# Fitting a minibinder to a CENP-V/GFA domain

The binding site on this CENP-V/GFA domain-containing protein from Pseudomonadota mixes aromatic and aliphatic side chains with charged groups and loop backbone. A binder has to cover the oily surfaces without stranding polar atoms away from water. Nothing here has been assayed: the structures and all effects on binding are a model's predictions.

Target sequence: MVNSTEHVTGGCLCGAVRYKAEAFLKSAYYCHCKNCQKSSGQPAEIGVPIKAGTLEFTGEPPKFHSSSEYGERGFCPHCGSRLLWRPQNGENEWAISVNVGSLDNPEDVIPSAHIFVDRQLPWYRPDDSLPGRRSDEMEVVAAAWKKERLAES

Starting 76-residue helical minibinder: GSSSSSLKEAIKELRKMFAEFAQEINDIYDYFEAFFLAKIAAEEAKDKKDLIKLLRKYAEKSGLKKVVDEFEALFA

Folding the sequences together gives this model.
Amino acid sequence: MVNSTEHVTGGCLCGAVRYKAEAFLKSAYYCHCKNCQKSSGQPAEIGVPIKAGTLEFTGEPPKFHSSSEYGERGFCPHCGSRLLWRPQNGENEWAISVNVGSLDNPEDVIPSAHIFVDRQLPWYRPDDSLPGRRSDEMEVVAAAWKKERLAES
Amino acid sequence: GSSSSSLKEAIKELRKMFAEFAQEINDIYDYFEAFFLAKIAAEEAKDKKDLIKLLRKYAEKSGLKKVVDEFEALFA
Repeated sequence: MVNSTEHVTGGCLCGAVRYKAEAFLKSAYYCHCKNCQKSSGQPAEIGVPIKAGTLEFTGEPPKFHSSSEYGERGFCPHCGSRLLWRPQNGENEWAISVNVGSLDNPEDVIPSAHIFVDRQLPWYRPDDSLPGRRSDEMEVVAAAWKKERLAES
Repeated sequence: GSSSSSLKEAIKELRKMFAEFAQEINDIYDYFEAFFLAKIAAEEAKDKKDLIKLLRKYAEKSGLKKVVDEFEALFA
């Protein structure tokens, strides 16, 4: 059994950056981490995983900001719209996600989970029955996160 | 350069197996654990035996155990 993808298109507010991809619409996730909050200016980012090798920019390319040792965040250099997250240095490029708000048809997305709920704001709790995990509930993530926290101090 | 190590080839295979595992995203937490484990393993493993030891340490109680067992079988 293979988790299916759907063809998607998206882009920034001003239209300069456009993309097409194959996306796992039923595997979208809320990320409550501090980096997601600060980089988006929102209580959480909602990411949609992209099938490896399918992301193509059909307009101008985005610019990227290296937001951690793990990844970088793509945005339109003209209007600032946040578009995607990708791993650093081309490693594990299968782990690319687009921001839900950059999709042309975001209504097709079905979120599946919350991650980093240890940073979830007490007033931002969508009325859903989705599971949530703190950073320390995933052992390998806890190890990576401890290293990141030390770098921040 | 291809005096390369069995470690470099093992990491390449691990990334491929984890990418294939991630294409069947039934559990987003396993997806993120696969990403972080692949990154930590590539950064910290000193040789192939150490790689397998690191993978077992972090995957023992996760949804990655099965794919790690399959990976180890290829290199045991």

Each step mutates the template, meaning the best binder so far. Mutations carry forward only when the step improves on it. Target residues are labelled as such, and all others are the binder's.

## Step 1: Y29F and A38V

Binder Tyr29 lies against target Ala113, Ile115 and Pro131 to Arg133, with hydrogen bonds to the target backbone. Ala38 grazes target Asn92.

If these mutations were made, binding would probably be about the same, so the template stays. Phe29 keeps the packing without the hydrogen bonds, and Val38 meets target Asn92. Those bonds may only repay the cost of taking the hydroxyl out of water.

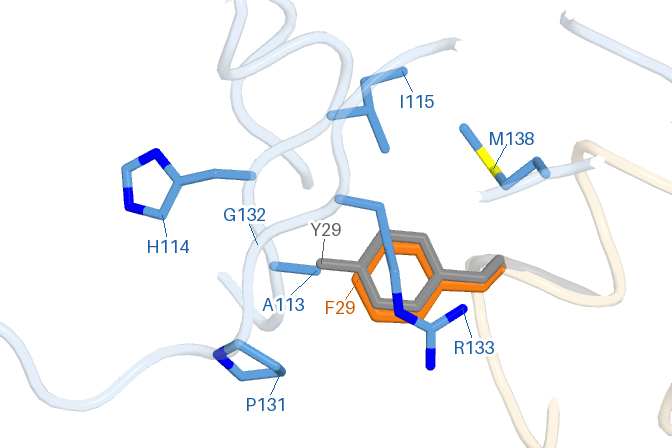
Y29F near target His114, Pro131 and Gly132, with the old side chain gray, the new one orange and target residues blue. Throughout, dashed lines are the polar contacts of just the one model drawn; only those that persist from model to model count as bonds in the text.

## Step 2: I25T, N26M and Y29F

Ile25 touches target Phe24 and Pro49, Asn26 has no steady partner, and binder Tyr29 sits as before.

Provided these mutations are present, the binder's hold is expected to tighten, and this becomes the template. Met26 takes over target Phe24 and Pro49 and adds packing and a backbone hydrogen bond with target Ser27, while Phe29 reaches target Met138. Putting an idle loop position to use plausibly helps, though no mutation is isolated.

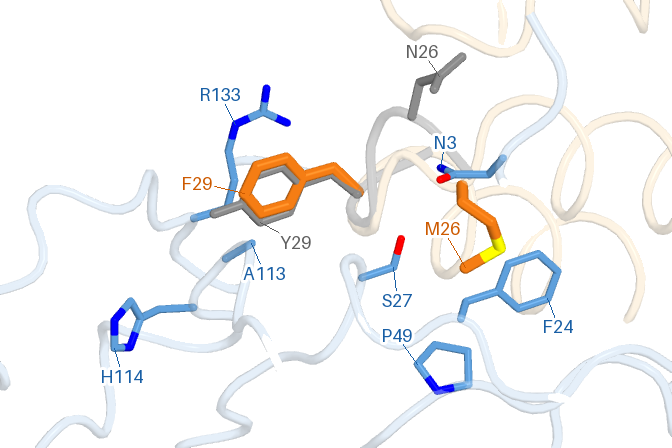
Y29F and N26M with target Phe24, Ser27, Pro49 and Arg133.

## Step 3: E24N and F29L

Glu24 only brushes target Asn3, whereas Phe29 spans a patch from target Ala113 to Met138.

Compared with the template, this pair is predicted to reduce affinity. Asn24 stays peripheral, and Leu29 retains only target Arg133. Leucine is probably too small to cover what the ring covers.

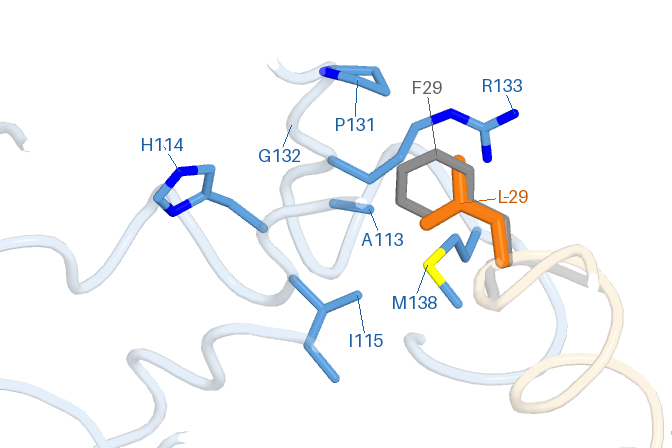
F29L with target Ala113, Ile115 and Arg133.

## Step 4: M26L and I28V

Met26 rests on target Phe24, Ser27 and Pro49, and Ile28 on target Ser27, Tyr29 and Ala113.

If both were replaced, binding would probably be compromised. Val28 keeps the same partners, but Leu26 turns toward target Met1 and Asn3. Branched leucine may fit less well than flexible methionine, although valine's smaller volume could also matter.

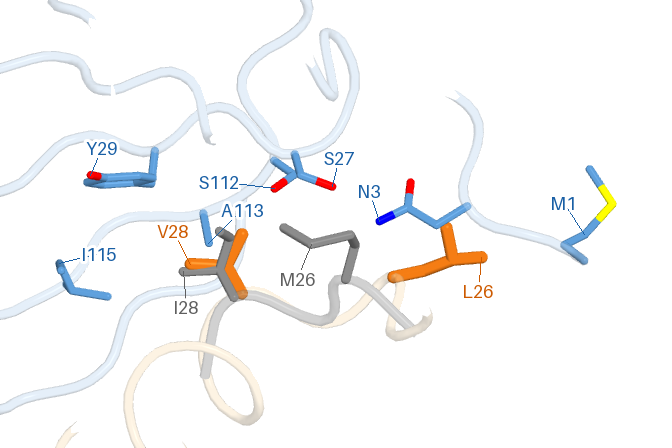
I28V and M26L with target Met1, Asn3, Ser27 and Tyr29.

## Step 5: F29W and F32V

Phe29 covers the patch around target Pro131, while Phe32 contacts target Tyr29 and Ile115.

With both mutations present, the modelled grip holds about level, leaving the template unchanged. Trp29 keeps the same partners, and Val32 trades target Tyr29 for target Phe116 and Met138. A larger ring and a smaller neighbour may offset each other.

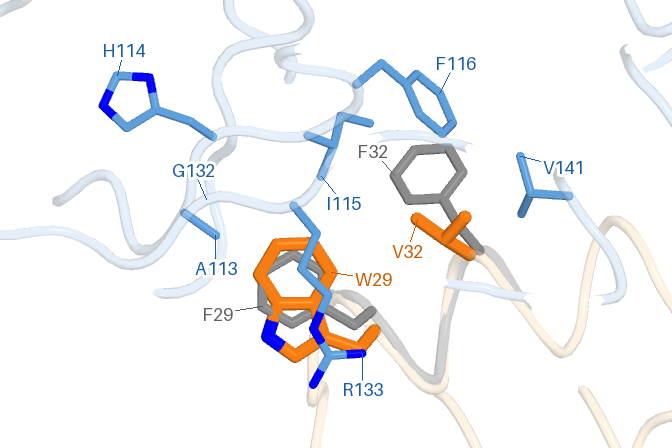
F29W and F32V with target Ile115, Phe116 and Arg133.

## Step 6: R15F and Y58K

Arg15 forms a salt bridge with target Glu91. Tyr58 leans on target Glu139, Val140 and Ala143.

These mutations are predicted to preserve affinity, and are not kept. Phe15 lies against target Glu91 and Asn92, and Lys58 hardly reaches the target. Neither original interaction seems essential, perhaps because water competes for such charged surfaces.

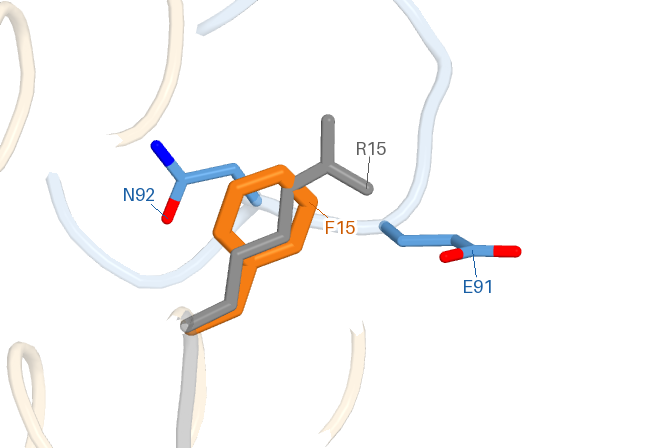
R15F beside target Glu91 and Asn92.

## Step 7: R15Q and T25A

Arg15 again starts out paired with target Glu91, and Thr25 has a backbone hydrogen bond to target Asn3.

If these changes were made, binding would probably be largely untouched, so the template stands. Both polar links give way to glancing contacts, which suggests that neither contributes much here.

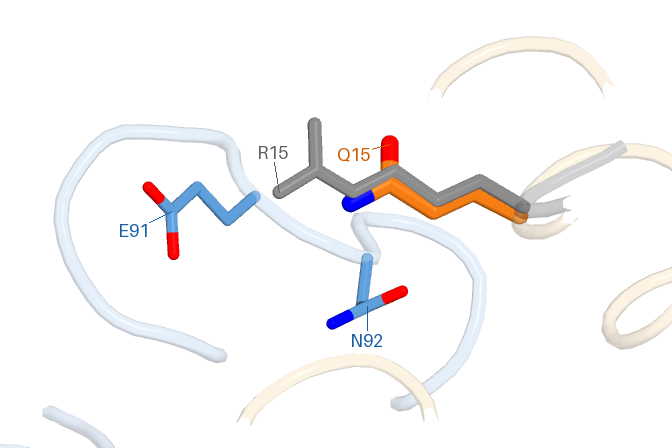
R15Q beside target Glu91 and Asn92.

## Step 8: Q23N and A38Y

Gln23 touches target Phe24 and hydrogen-bonds to the backbone of target Ala52. Ala38 skims target Asn92.

Provided both mutations are present, the hold is expected to loosen. Asn23, a methylene shorter, loses target Ala52, while Tyr38 settles against target Asn92. Lost reach is a plausible cause, but so is the added bulk.

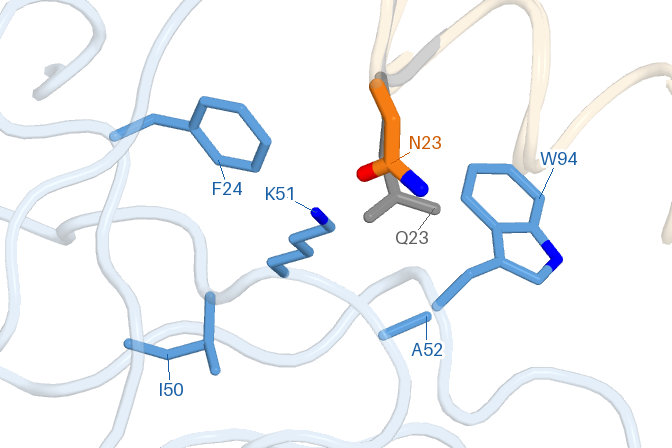
Q23N with target Phe24 and Ala52.

## Step 9: F32V and I40Y

Phe32 contacts target Tyr29 and Ile115. Ile40 meets a target helix at Val140, Ala143 and Ala144.

Compared with the template, this pair is predicted to enhance affinity, and both mutations carry forward. Val32 touches target Ile115 and Met138, and Tyr40 keeps isoleucine's partners. A broad ring may cover the small alanines more fully, though the gain belongs to the pair.

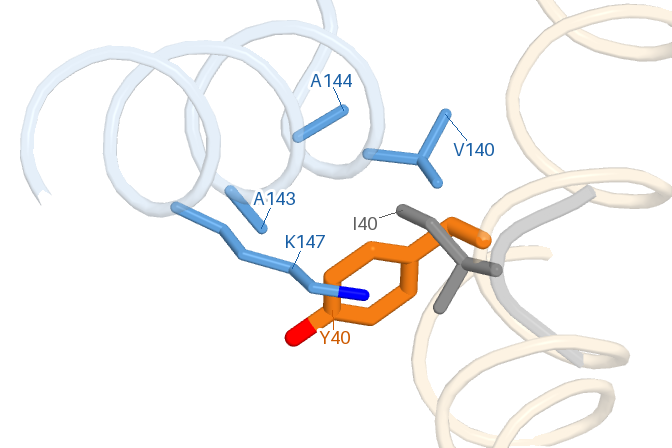
I40Y with target Val140, Ala143 and Ala144.

## Step 10: E33Y and L37F

Glu33 lies against target Met138, and Leu37 against target Val140.

If both became aromatic, binding would probably be severely compromised. The old contacts persist, and Tyr33 adds target Val140, so contacts do not explain the drop. Rings one helical turn apart may crowd each other.

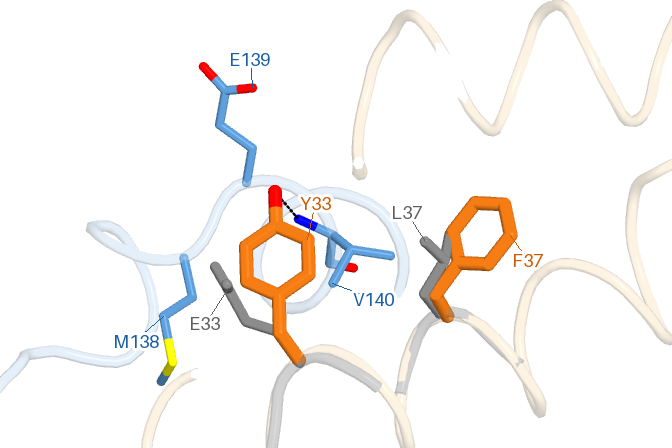
E33Y and L37F with target Met138, Glu139 and Val140.

## Step 11: I28T and F36L

Ile28 touches target Ser27, Tyr29 and Ala113. Phe36 nestles among target Tyr70, Phe116, Val141, Ala144 and Trp145.

With these mutations present, the predicted hold loosens sharply. Thr28 gains a hydrogen bond to target Ser112 but leaves target Ser27, and Leu36 keeps only target Tyr70 and Val141. The new bond probably cannot repay the lost nonpolar packing.

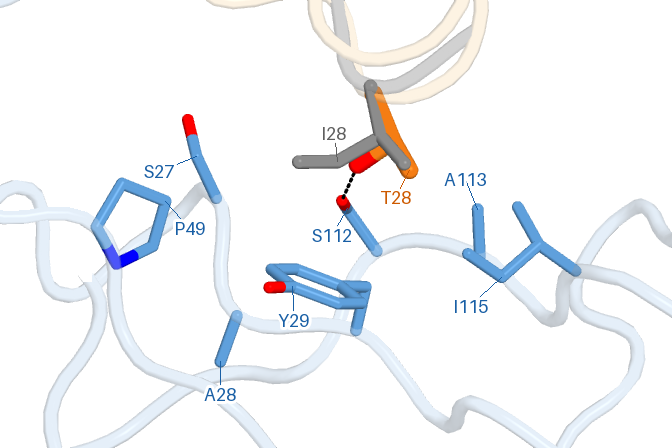
I28T with target Ser27, Tyr29 and Ser112.

## Step 12: M26L and F36T

Met26 covers target Phe24, Ser27 and Pro49, while Phe36 fills the aromatic pocket beside target Trp145.

These mutations are predicted to reduce affinity greatly. Leu26 loses target Pro49 and the backbone hydrogen bond, and Thr36 reaches only target Val140 and Val141. Together with step 11, this suggests that the pocket needs a large ring, though neither step changes Phe36 alone.

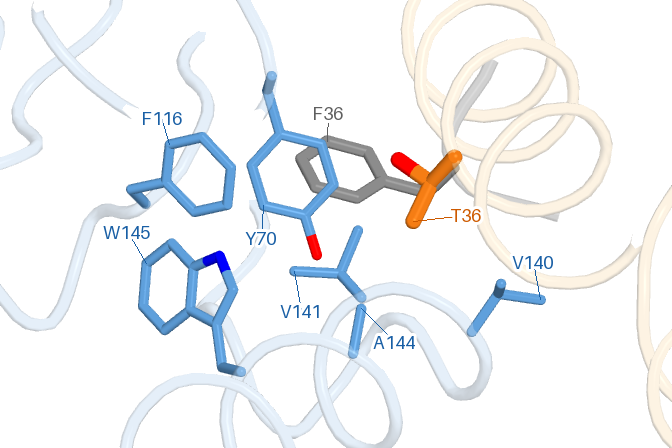
F36T with target Tyr70, Phe116, Val141 and Trp145.

## Step 13: I28L and Y31F

Ile28 sits on target Ser27, Tyr29 and Ala113, and Tyr31 on target Pro49, Trp94 and Ala95.

If these swaps were made, binding would probably be compromised. Leu28 keeps its partners, but Phe31 loses target Pro49, and Met26 loses its hydrogen bond to target Ser27. Altered branching or the missing hydroxyl may shift the local fit.

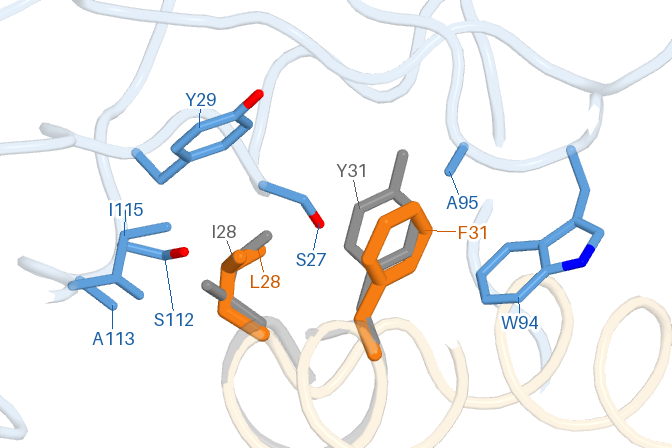
I28L and Y31F with target Ser27, Tyr29, Trp94 and Ala95.

## Step 14: A22F and Y40G

Ala22 touches target Trp94, and Tyr40 covers target Val140, Ala143 and Ala144.

Provided both mutations are present, the hold is expected to loosen. Gly40 makes no steady contact. Phe22 reaches target Phe24 and Pro49, while Met26 loses target Phe24. Uncovering the target helix and competing with Met26 could both be costly.

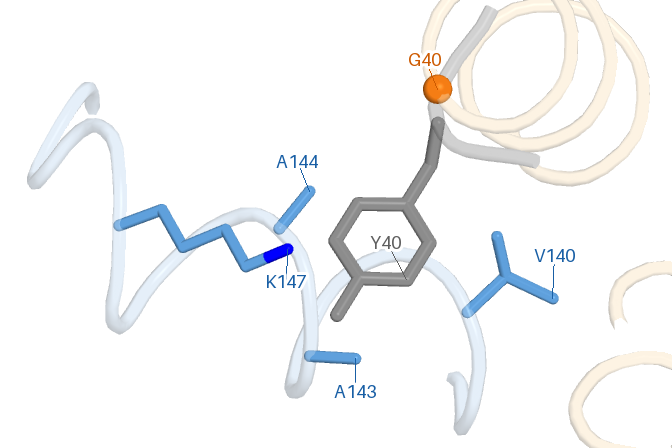
Y40G with target Val140, Ala143 and Ala144.

## Step 15: R15L, T25N and F29W

Arg15 pairs with target Glu91, Thr25 now only brushes target Asn3, and Phe29 occupies the patch around target Pro131.

Compared with the template, this set is predicted to reduce affinity greatly. Leu15 loses the salt bridge, Asn25 stays marginal, and Trp29 keeps the same partners. Earlier steps tolerate both tryptophan and loss of the bridge, so the contacts leave so large a drop unexplained.

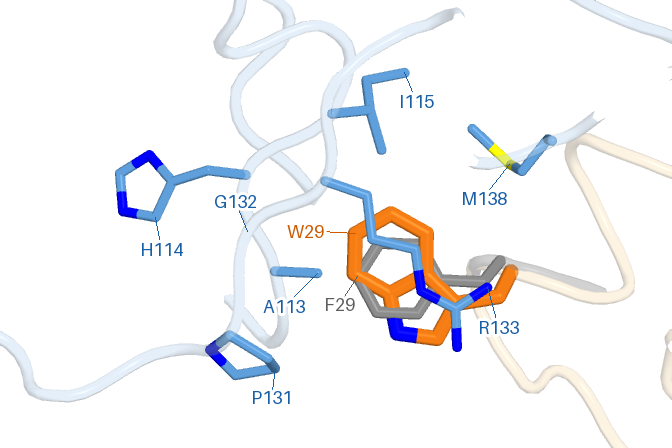
F29W with target Ile115, Pro131 and Arg133.

## Step 16: E13I and A19G

Glu13 has no steady contact with the target, and Ala19 rests on target Trp94.

If these mutations were made, binding would probably be improved, and this design becomes the template. Ile13 stays off the interface, and Gly19 scarcely meets target Trp94. However, Arg15 gains a backbone hydrogen bond with that tryptophan, and Gln23 bonds to the backbone of target Ile50 and touches target Lys51. Removing a methyl group may let the first helix settle closer, though Ile13 could contribute indirectly.

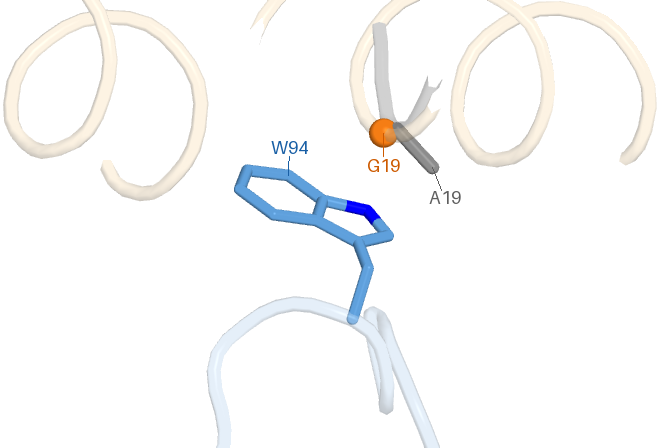
A19G beside target Trp94.

## Step 17: Y31R and L74A

Tyr31 lies on target Pro49, Trp94 and Ala95, and now hydrogen-bonds to that alanine's backbone. Leu74 has no steady target partner.

With both mutations present, the modelled hold loosens. Arg31 keeps target Pro49 and bonds to the backbone of target Trp94, but the ring's other packing disappears, as do the contacts gained in step 16. Arginine probably replaces the ring poorly, and Ala74 might also disturb the binder's fold.

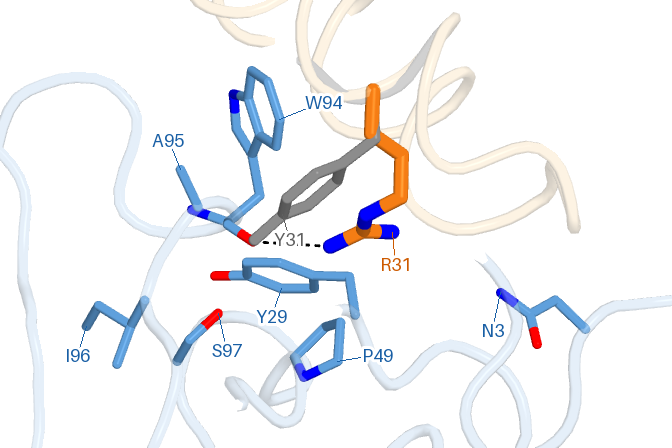
Y31R with target Pro49, Trp94 and Ala95.

## Step 18: Y31M and K57R

Tyr31 starts from the same seat on target Pro49, Trp94 and Ala95. Lys57 makes no steady target contact.

This pair is predicted to reduce affinity greatly. Met31 merely grazes target Pro49 and Trp94, and Arg57 brushes target Glu139. The likely lesson is that hydrophobicity alone cannot replace tyrosine's shape and hydrogen bonding.

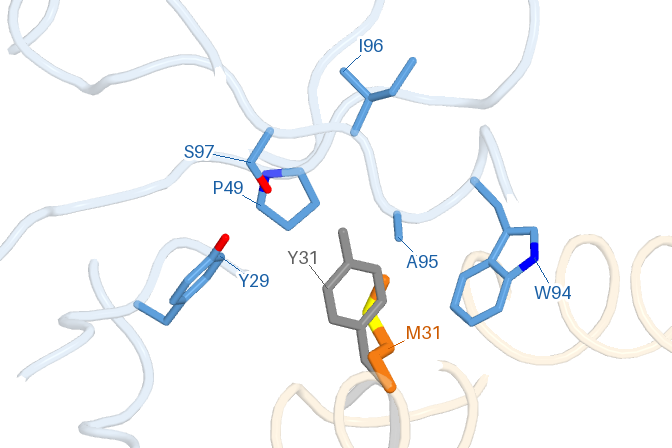
Y31M with target Pro49, Trp94 and Ala95.

## Step 19: F29L, F35Q and E44M

Phe29 covers its usual patch, Phe35 sits among target Tyr70, Trp85, Pro87, Asn92, Trp94 and Ala95, and Glu44 pairs with target Lys147.

If all three were replaced, binding would probably be severely compromised. Leu29 again retains only target Arg133. Gln35 makes a backbone hydrogen bond with target Asn92 but abandons target Tyr70, Trp85 and Pro87, and Met44 touches the lysine without a salt bridge. Lost aromatic packing probably dominates, though the effects cannot be separated.

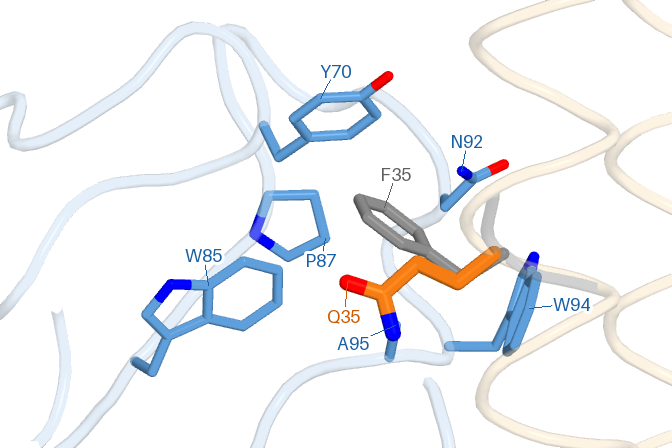
F35Q with target Tyr70, Trp85, Pro87 and Trp94.

## What this target wants from a binder

The best design is the template from step 16, predicted to bind far better than the start. It carries E13I, A19G, I25T, N26M, Y29F, F32V and I40Y.

Final sequence: GSSSSSLKEAIKILRKMFGEFAQETMDIFDYVEAFFLAKYAAEEAKDKKDLIKLLRKYAEKSGLKKVVDEFEALFA

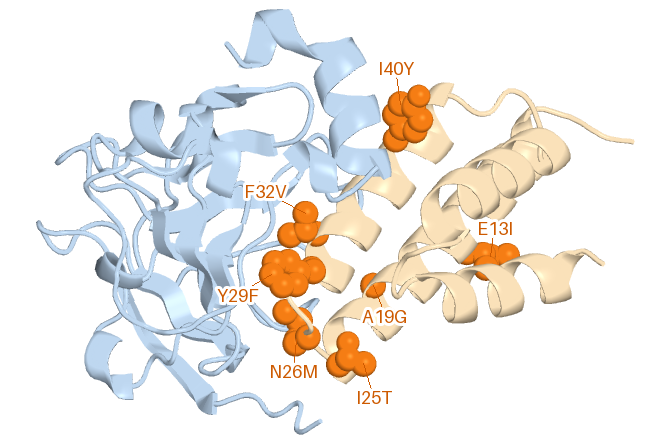
The final complex, with the target pale blue, the binder pale orange and side chains that differ from the start as orange spheres.

The predictions favor an aromatic face on the binder's second helix: Phe29 on the patch around target Pro131, Tyr31 against target Pro49 and Trp94, Phe35 and Phe36 in aromatic pockets sharing target Tyr70, and Tyr40 over the target helix. Around these rings, they favor flexible Met26, branched Ile28, compact Val32, a glutamine at 23 long enough to reach the target backbone, and Gly19 in company with Ile13. The Arg15 salt bridge and Tyr58 look more negotiable.

Because the mutations come in groups, these preferences are inferences. The predictions argue against replacing the rings at 29, 31, 35, 36 or 40 with nonaromatic residues, placing leucine at 26, adding rings at 33 and 37 together, or giving up broad nonpolar packing for a new hydrogen bond.